# Editing a nanobody against a VapC toxin

Our target was a bacterial VapC family toxin from a type II toxin-antitoxin system.

Target sequence: MKTIAIDASVVLKWYLDDESHGSEALTLLNSFVANEIELVAPALLEYEVISGLIIAQRRGRIPEPTLADAISAFQALNIRMEDISALGLRILFYSKKYDRSAYDAAYLAVAEQVKADFITADRALYNAVHNDLNWVKLIQA

Starting nanobody, numbered sequentially rather than by an antibody scheme: DVQLVESGGGLVQPGGSLRLSCAASESIANIVYMAWYRQGPGEQRELVAVISSRGRTIYADSVKGRFTISRDNAKNMVYLLMSNLRPEDTAVYYCNRLWFSPWGQGTQVTVSS

Predicted complex (target, then binder):
């Protein structure tokens, strides 16, 4: 079974249907729930998804009861969360080399640790690393 | 917990049509995604169609253009209109929130001449 790392930019497309490339993101979710792939992320993913959904609700993109349902639905997926406690120096390396936050670097470090492709919808992150890291993919294709 | 009961399955000839219904015990208006899944003999359960609370729809490639998902929040119903049915559409069809447990009994659709 193939393991794929994802970040909040992909997950938010599952729950915010005014997002571009939602059908590509939902295909990934379908493969996960069909047990065709496994998904992995640093535990920080949960915080980032909840934060992104709260911000979306505050901006009127979804109503508050729908926000509560989206959080519950995301948590019910039980996406495998990787502990970053042994990855501090890899996070530092990626953060320094590609001039990315420790948060972005945590996703790269987790993907490297588990030898997974990392699928993101964050174009800035993708553009910063994809020439060196051929296992980082952008969701649009 | 929302209880979901699937109905409307049956035996149909190739090229035929069928409308599946999913009755919810509580309001579905706040449920972001409702979905239909199916599981054929010896196969894993697969997603067939999804509908958002705002009415956006996504279909599996195998059913695109032939199946239509809809939701009626006032009646707490989700529907799957299946047309131009093929033998490979034979499966137990399930309605659920997008990937929640537990699953209902489903409704059997059999496409056979």

Every structure here was computed and every binding outcome inferred from those models, with nothing measured.

## The binder's CDR1 and CDR3 loops

Round 1 made the edit V32N in CDR1, and the variant was predicted to bind worse. The binder's Val32 had rested against target Tyr15 and Ala70, with its backbone hydrogen-bonded to target Asp69. With asparagine, the complex could not be modelled reliably, so we had no new contacts to inspect. A polar amide was plausibly a poor match for that nonpolar spot. The starting design remained the current lead.

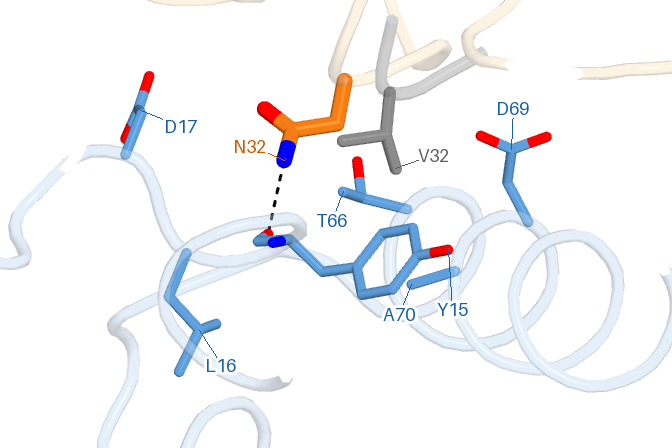
V32N beside target Tyr15, Asp69 and Ala70, with the old side chain in gray, the new one in orange and target residues in blue. Dashes in these pictures mark polar contacts in a single prediction; the discussion ignores those that don't recur across predictions.

Round 2 brought W99F in CDR3, which was predicted to be neutral. Tryptophan had touched target Val33 and Leu77, and phenylalanine reached both of those as well as Leu29. A smaller aromatic ring apparently covered this hydrophobic patch about as well, and the current lead kept Trp99.

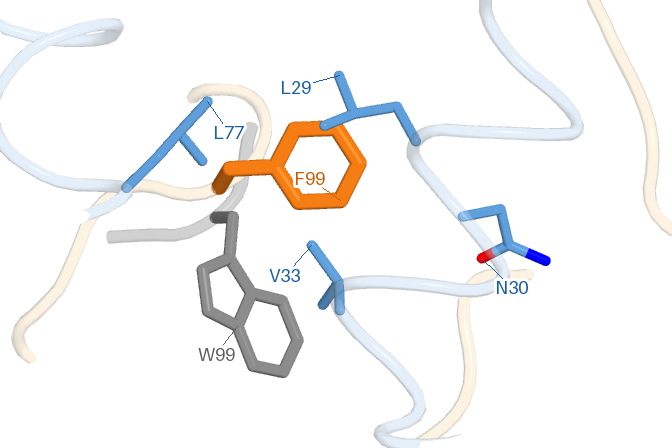
W99F with target Leu29, Val33 and Leu77.

In round 3, the CDR1 edit Y33R was predicted to stabilize the complex. Tyrosine had lain against target Trp14 and Leu26 and hydrogen-bonded to the Trp14 backbone. Arginine kept the bond but gave up the packing. Meanwhile, binder Leu98 picked up target Leu26 and binder Ile58 reached target Gly22, although binder Arg54 stopped packing against target Asp17. The gain may have come from the neighbours settling more closely. Arg33 was carried forward.

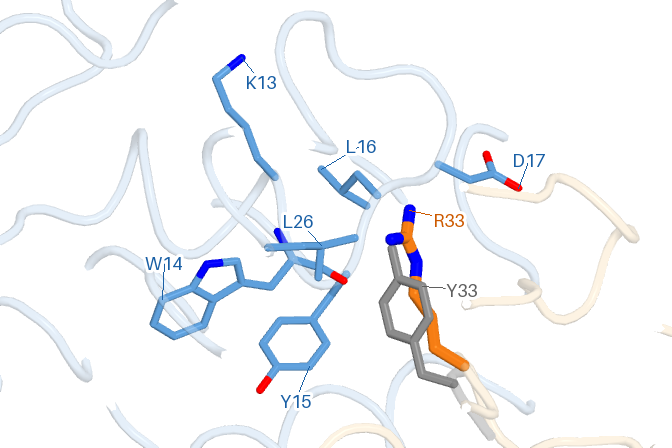
Y33R among target Lys13, Trp14, Asp17 and Leu26.

## The target's Asp69 and Asp17

Round 4 introduced R97G in CDR3, and predicted affinity was far lower. The binder's Arg97 had formed a salt bridge with target Asp69. No trustworthy pose emerged for the variant, but consider the chemistry: glycine removed the positive charge and gave the backbone more freedom, and either could have hurt. Arg97 stayed.

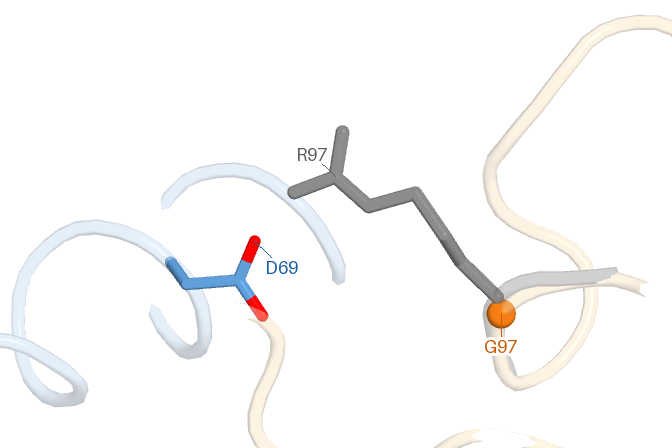
R97G near target Asp69, with the variant laid onto the earlier design's pose.

Round 5 tried R54V in CDR2, an edit predicted to be deleterious. Arginine had made a salt bridge to target Asp17 and a hydrogen bond to the backbone of target Arg61. Valine, short and nonpolar, could make neither and only grazed target Asp17 and Pro63. Binder Arg33 gained its own salt bridge to Asp17, evidently without making up the loss, and the edit was dropped.

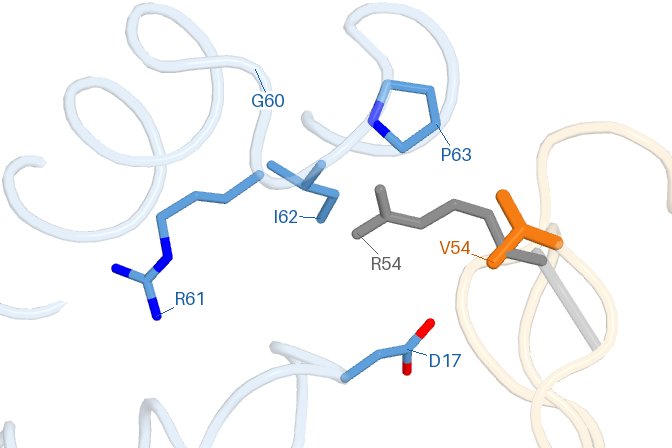
R54V with target Asp17, Arg61 and Pro63.

## Along CDR3

With L98Y in round 6, the binder was predicted to bind worse. Leucine had nestled among target Trp14, Leu26 and Leu29, and tyrosine kept these while adding Tyr15. But look at the neighbours: binder Val32 lost target Tyr15, and at target Asp17, binder Ser52 lost its packing and Arg54 its salt bridge, while Arg33 gained one. The larger ring may have shifted the surrounding loops. Leu98 was retained.

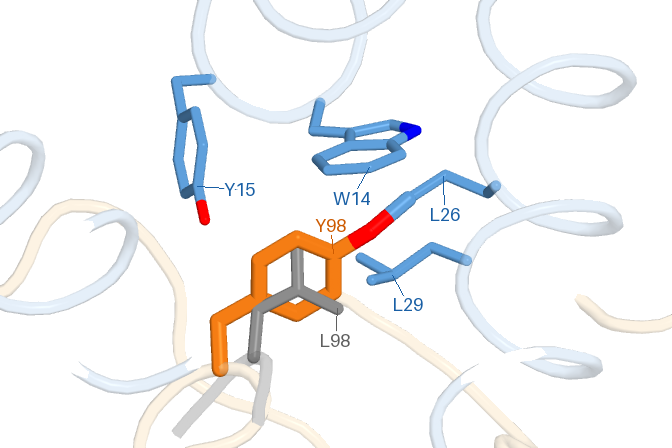
L98Y among target Trp14, Tyr15, Leu26 and Leu29.

Round 7 made the edit F100R, and predicted affinity was higher. Phenylalanine had leaned on target Ala73 and Ala76. Arginine kept only Ala73, and the salt bridge from binder Arg97 to target Asp69 disappeared from the model, so the contacts did not explain the gain. One possibility was that extra positive charge suited the neighbourhood of the acidic Asp69. This variant became the current lead.

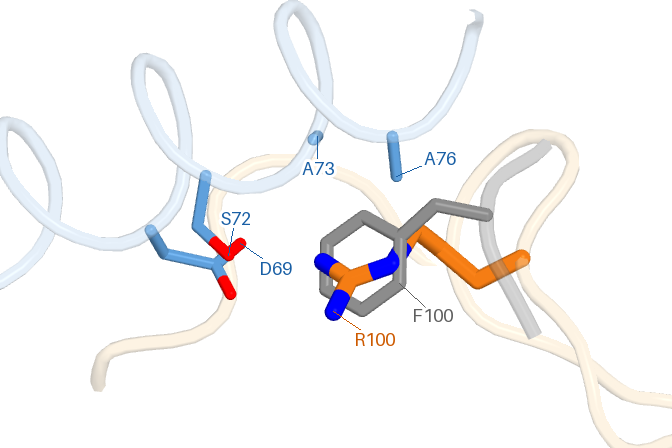
F100R beside target Asp69, Ser72, Ala73 and Ala76.

In round 8, W99Y left predicted affinity about the same. Tryptophan by then lay against target Leu29, Asn30 and Val33. Tyrosine preserved those contacts and added a hydrogen bond to Asn30. Such a bond can merely replace one to water, which may be why it bought nothing. The current lead again kept Trp99.

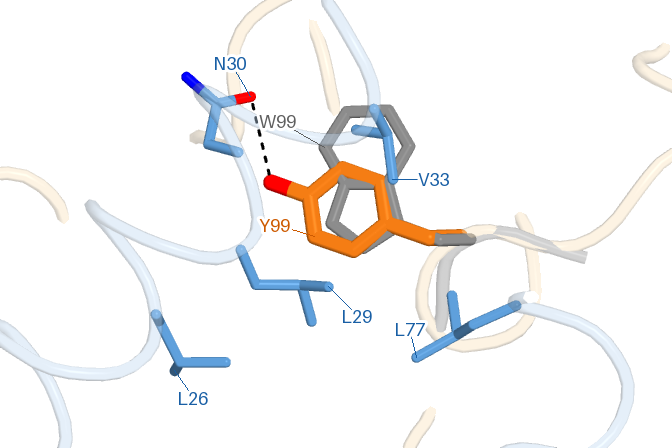
W99Y with target Leu29, Asn30 and Val33.

## Across CDR1 and CDR2

Round 9 brought R56K in CDR2, predicted to be neutral. Both side chains rested on target Asp17, but lysine lacked the hydrogen bond that arginine had made to its backbone. That bond seemed to matter little, and Arg56 stayed.

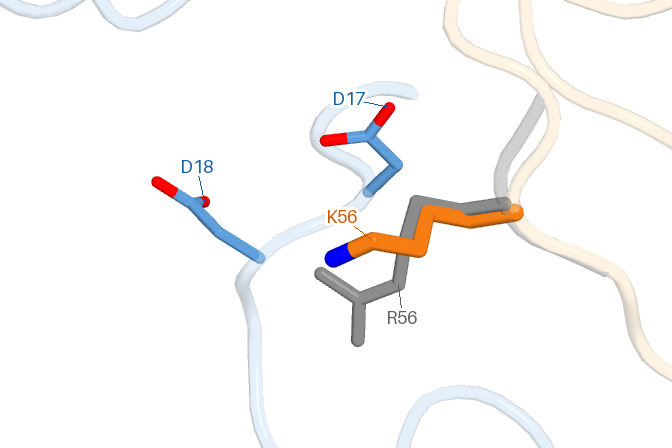
R56K beside target Asp17 and Asp18.

Round 10 made the same exchange in CDR1, R33K, which was predicted to destabilize the complex. In the current lead's model, Arg33 only brushed target residues Lys13 through Asp17 and Leu26. Lysine actually did more, bonding to the backbone of target Trp14 and contacting Tyr15. However, binder Val32 lost its packing against target Tyr15, as did binder Ser52 against target Asp17. Those losses may have outweighed the local gain, and the edit was set aside.

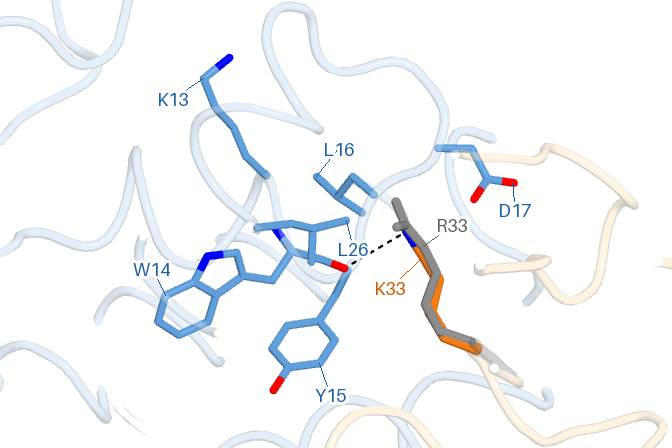
R33K among target Lys13, Trp14, Tyr15 and Asp17.

In round 11, N30W in CDR1 gave lower predicted affinity. Asparagine had touched only target Pro65, whereas tryptophan spread over Pro65, Thr66 and Asp69 and bonded through its backbone to Thr66. Binder Val32, though, traded target Tyr15, Ala70 and its backbone bond to Asp69 for contacts with Asp17 and Thr66. The large ring seemed to have pulled the loop out of its seat. Asn30 was kept.

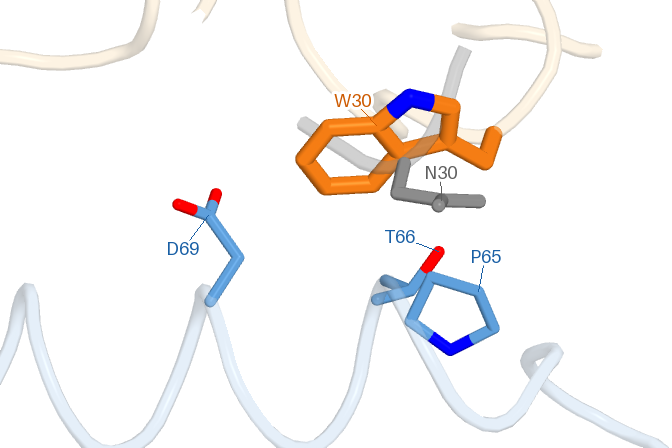
N30W with target Pro65, Thr66 and Asp69.

Round 12 introduced S52F in CDR2, and it was predicted to be deleterious. The small serine had hydrogen-bonded to target Asp17. Phenylalanine lay across target Trp14, Tyr15 and Asp17 but had no hydroxyl to offer the carboxylate. Although binder Arg97 regained its salt bridge, binder Val32, Leu98 and Arg100 lost contact with target Tyr15, Leu26 and Ala73, respectively. Both the missing bond and the added bulk were plausible causes, and Ser52 stayed.

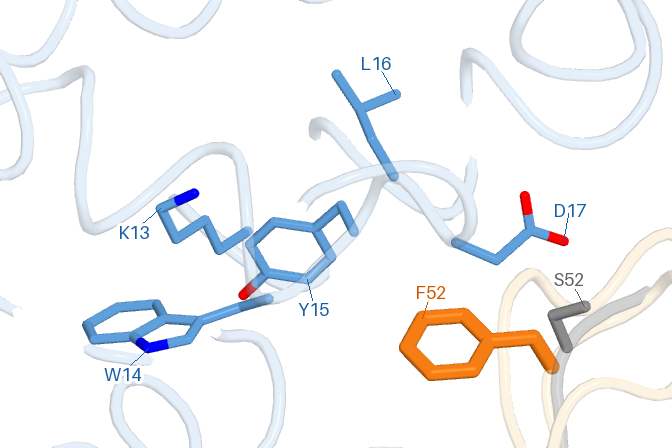
S52F beside target Trp14, Tyr15 and Asp17.

Round 13 tried I31F in CDR1, and the variant was predicted to bind far better. Isoleucine had scarcely reached target Thr66 and Asp69, while phenylalanine settled against Asp69. Around it, binder Val32 gained target Thr66, binder Arg33 bonded to the backbone of target Lys13, and binder Ser53 met target Pro63. Only the contact between binder Asn30 and target Pro65 was lost. The ring may have filled spare room and so seated both loops more snugly. Phe31 joined Arg33 and Arg100 in the current lead.

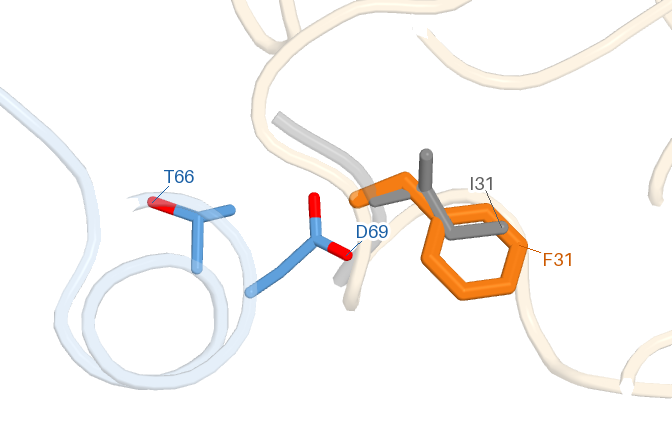
I31F with target Thr66 and Asp69.

Round 14 moved one residue along with V32Y, which was predicted to destabilize the complex greatly. Valine had fitted among target Tyr15, Thr66 and Ala70. Tyrosine kept the backbone bond to target Asp69 and exchanged Thr66 for packing against Asp69 and Ala73. Binder Phe31, Arg33 and Ser53 then lost their packing against target Asp69, Asp17 and Pro63, respectively. Taken with round 1, this suggested a site for something both compact and nonpolar. Val32 remained.

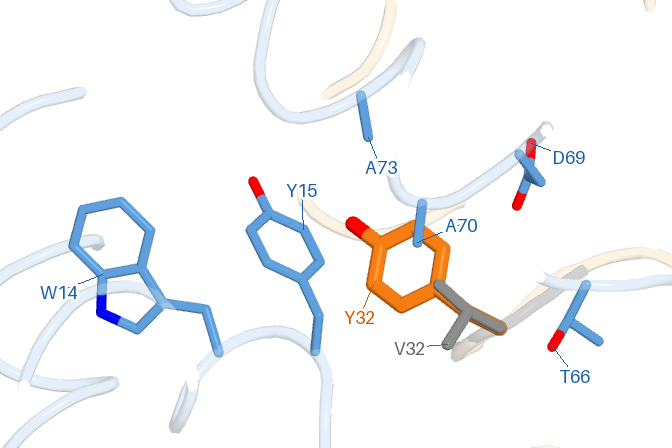
V32Y among target Tyr15, Thr66, Asp69, Ala70 and Ala73.

In round 15, the edit was I58L in CDR2, and predicted affinity was lower. Isoleucine had lain along a target helix at Gly22, Ser23 and Leu26, but leucine reached only Gly22. Farther off, binder Arg33 lost its bond to target Lys13, and binder Arg100 its contact with target Ser72. These two side chains are isomers, so the position of the branch probably mattered. The current lead kept Ile58.

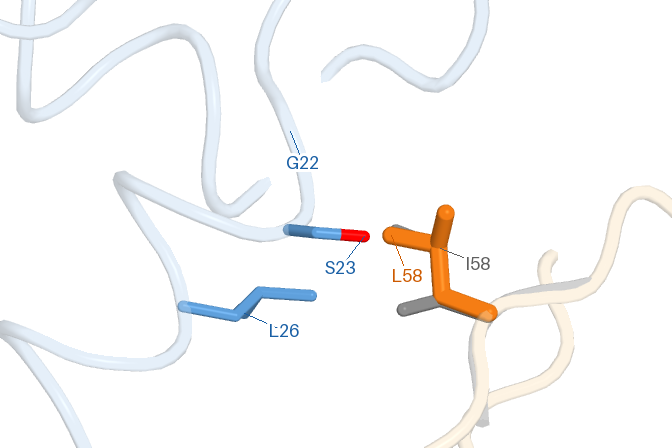
I58L beside target Gly22, Ser23 and Leu26.

Round 16 made R56N in CDR2, and the variant was predicted to bind about equally well. Arginine in this lead simply rested on target Asp17. Asparagine added hydrogen bonds to that residue's side chain and backbone, while binder Ser53 lost target Pro63. As in round 9, changing the hydrogen bonds here made little difference, and the edit was not adopted.

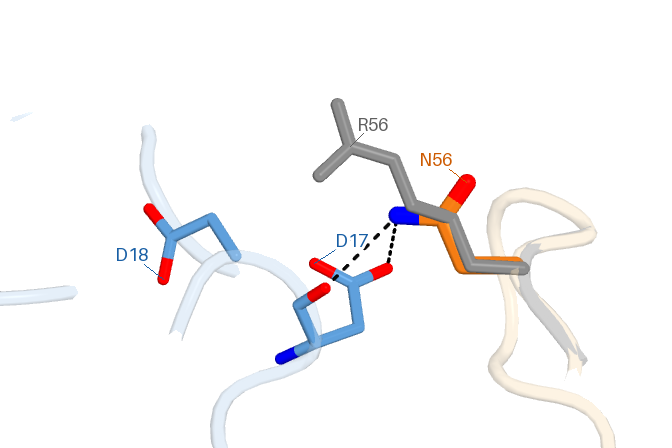
R56N with target Asp17 and Asp18.

## CDR3 at Leu98 and Arg97

Round 17 applied L98Y to the current lead, where it was predicted to be strongly deleterious. Tyrosine kept leucine's contacts with target Leu26 and Leu29, reached Tyr15 and bonded to the Trp14 backbone. Binder Arg33 exchanged its bond to target Lys13 and its packing against Asp17 for a salt bridge to Asp17, and binder Ser52 again lost its packing there. In both backgrounds, then, tyrosine seemed to make its contacts at its neighbours' expense. Leu98 stayed.

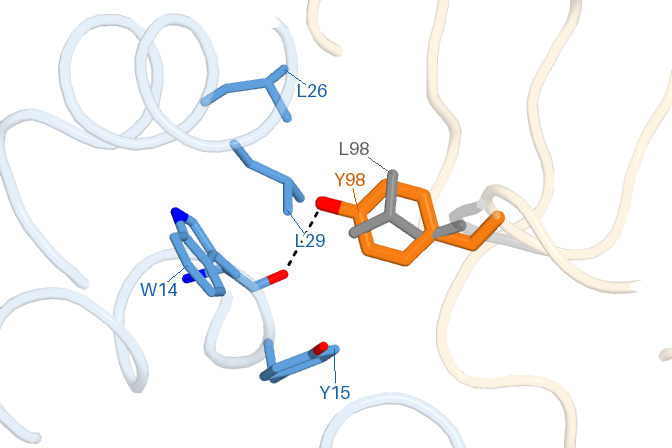
L98Y with target Trp14, Tyr15, Leu26 and Leu29.

Round 18 brought R97H, and the binder was predicted to bind far worse. Arginine's salt bridge to target Asp69, present again in this lead, became a hydrogen bond from histidine, which is shorter and mostly uncharged. Binder Phe31 lost Asp69 too, and binder Arg33 and Ser53 lost target Lys13 and Pro63. Together with the glycine result, this pointed to a need for arginine's reach and charge. The edit was discarded.

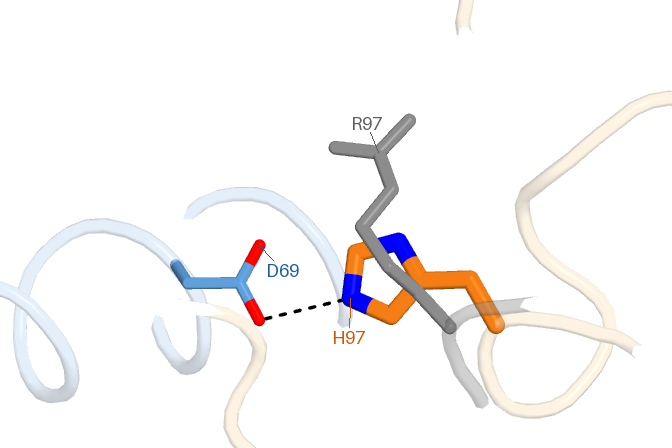
R97H beside target Asp69.

## The interface as a whole

The best design overall came from round 13. It carried I31F, Y33R and F100R, had a confidently modelled interface, and was predicted to bind far better than the starting nanobody.

Final sequence: DVQLVESGGGLVQPGGSLRLSCAASESIANFVRMAWYRQGPGEQRELVAVISSRGRTIYADSVKGRFTISRDNAKNMVYLLMSNLRPEDTAVYYCNRLWRSPWGQGTQVTVSS

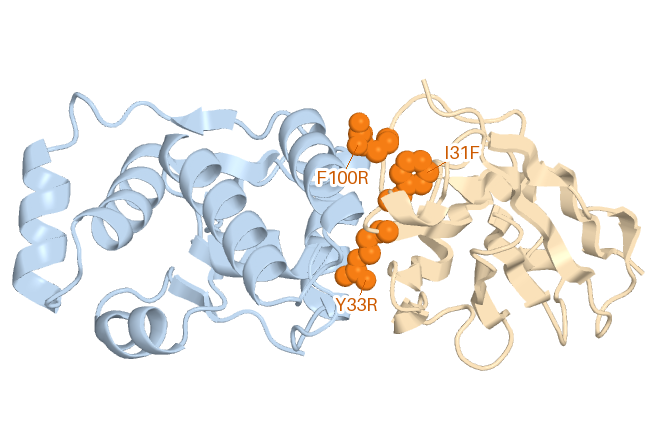
The whole final complex, with the target in pale blue, the binder in pale orange and the side chains changed by I31F, Y33R and F100R as orange spheres.

So what did this target want from a binder? Around target Asp69, the predictions favored an aromatic ring at binder position 31, a compact nonpolar valine at 32 with its backbone hydrogen bond, and arginines at 97 and 100, both of which formed salt bridges to Asp69 in the final model. Along target Lys13 to Asp17, they favored arginine at binder position 33 and a small hydrogen-bonding serine at 52. Nearby, they preferred a long arginine at binder position 54, which reached the backbone of target Gly60 and Arg61.

Against the helical surface from target Gly22 to Val33, the predictions favored isoleucine at binder position 58 and leucine at 98, and accepted tryptophan, phenylalanine or tyrosine at 99. Binder position 56 was also permissive, taking arginine, lysine or asparagine.

They disfavored replacing the binder's Arg97 or Arg54, putting asparagine at 32, and placing the bulky rings tried at 30, 32, 52 and 98. Even the conservative R33K and I58L lowered predicted affinity. Above all, extra contacts at an edited residue were a poor guide on their own, because the predictions often turned against them when neighbouring residues lost their hold.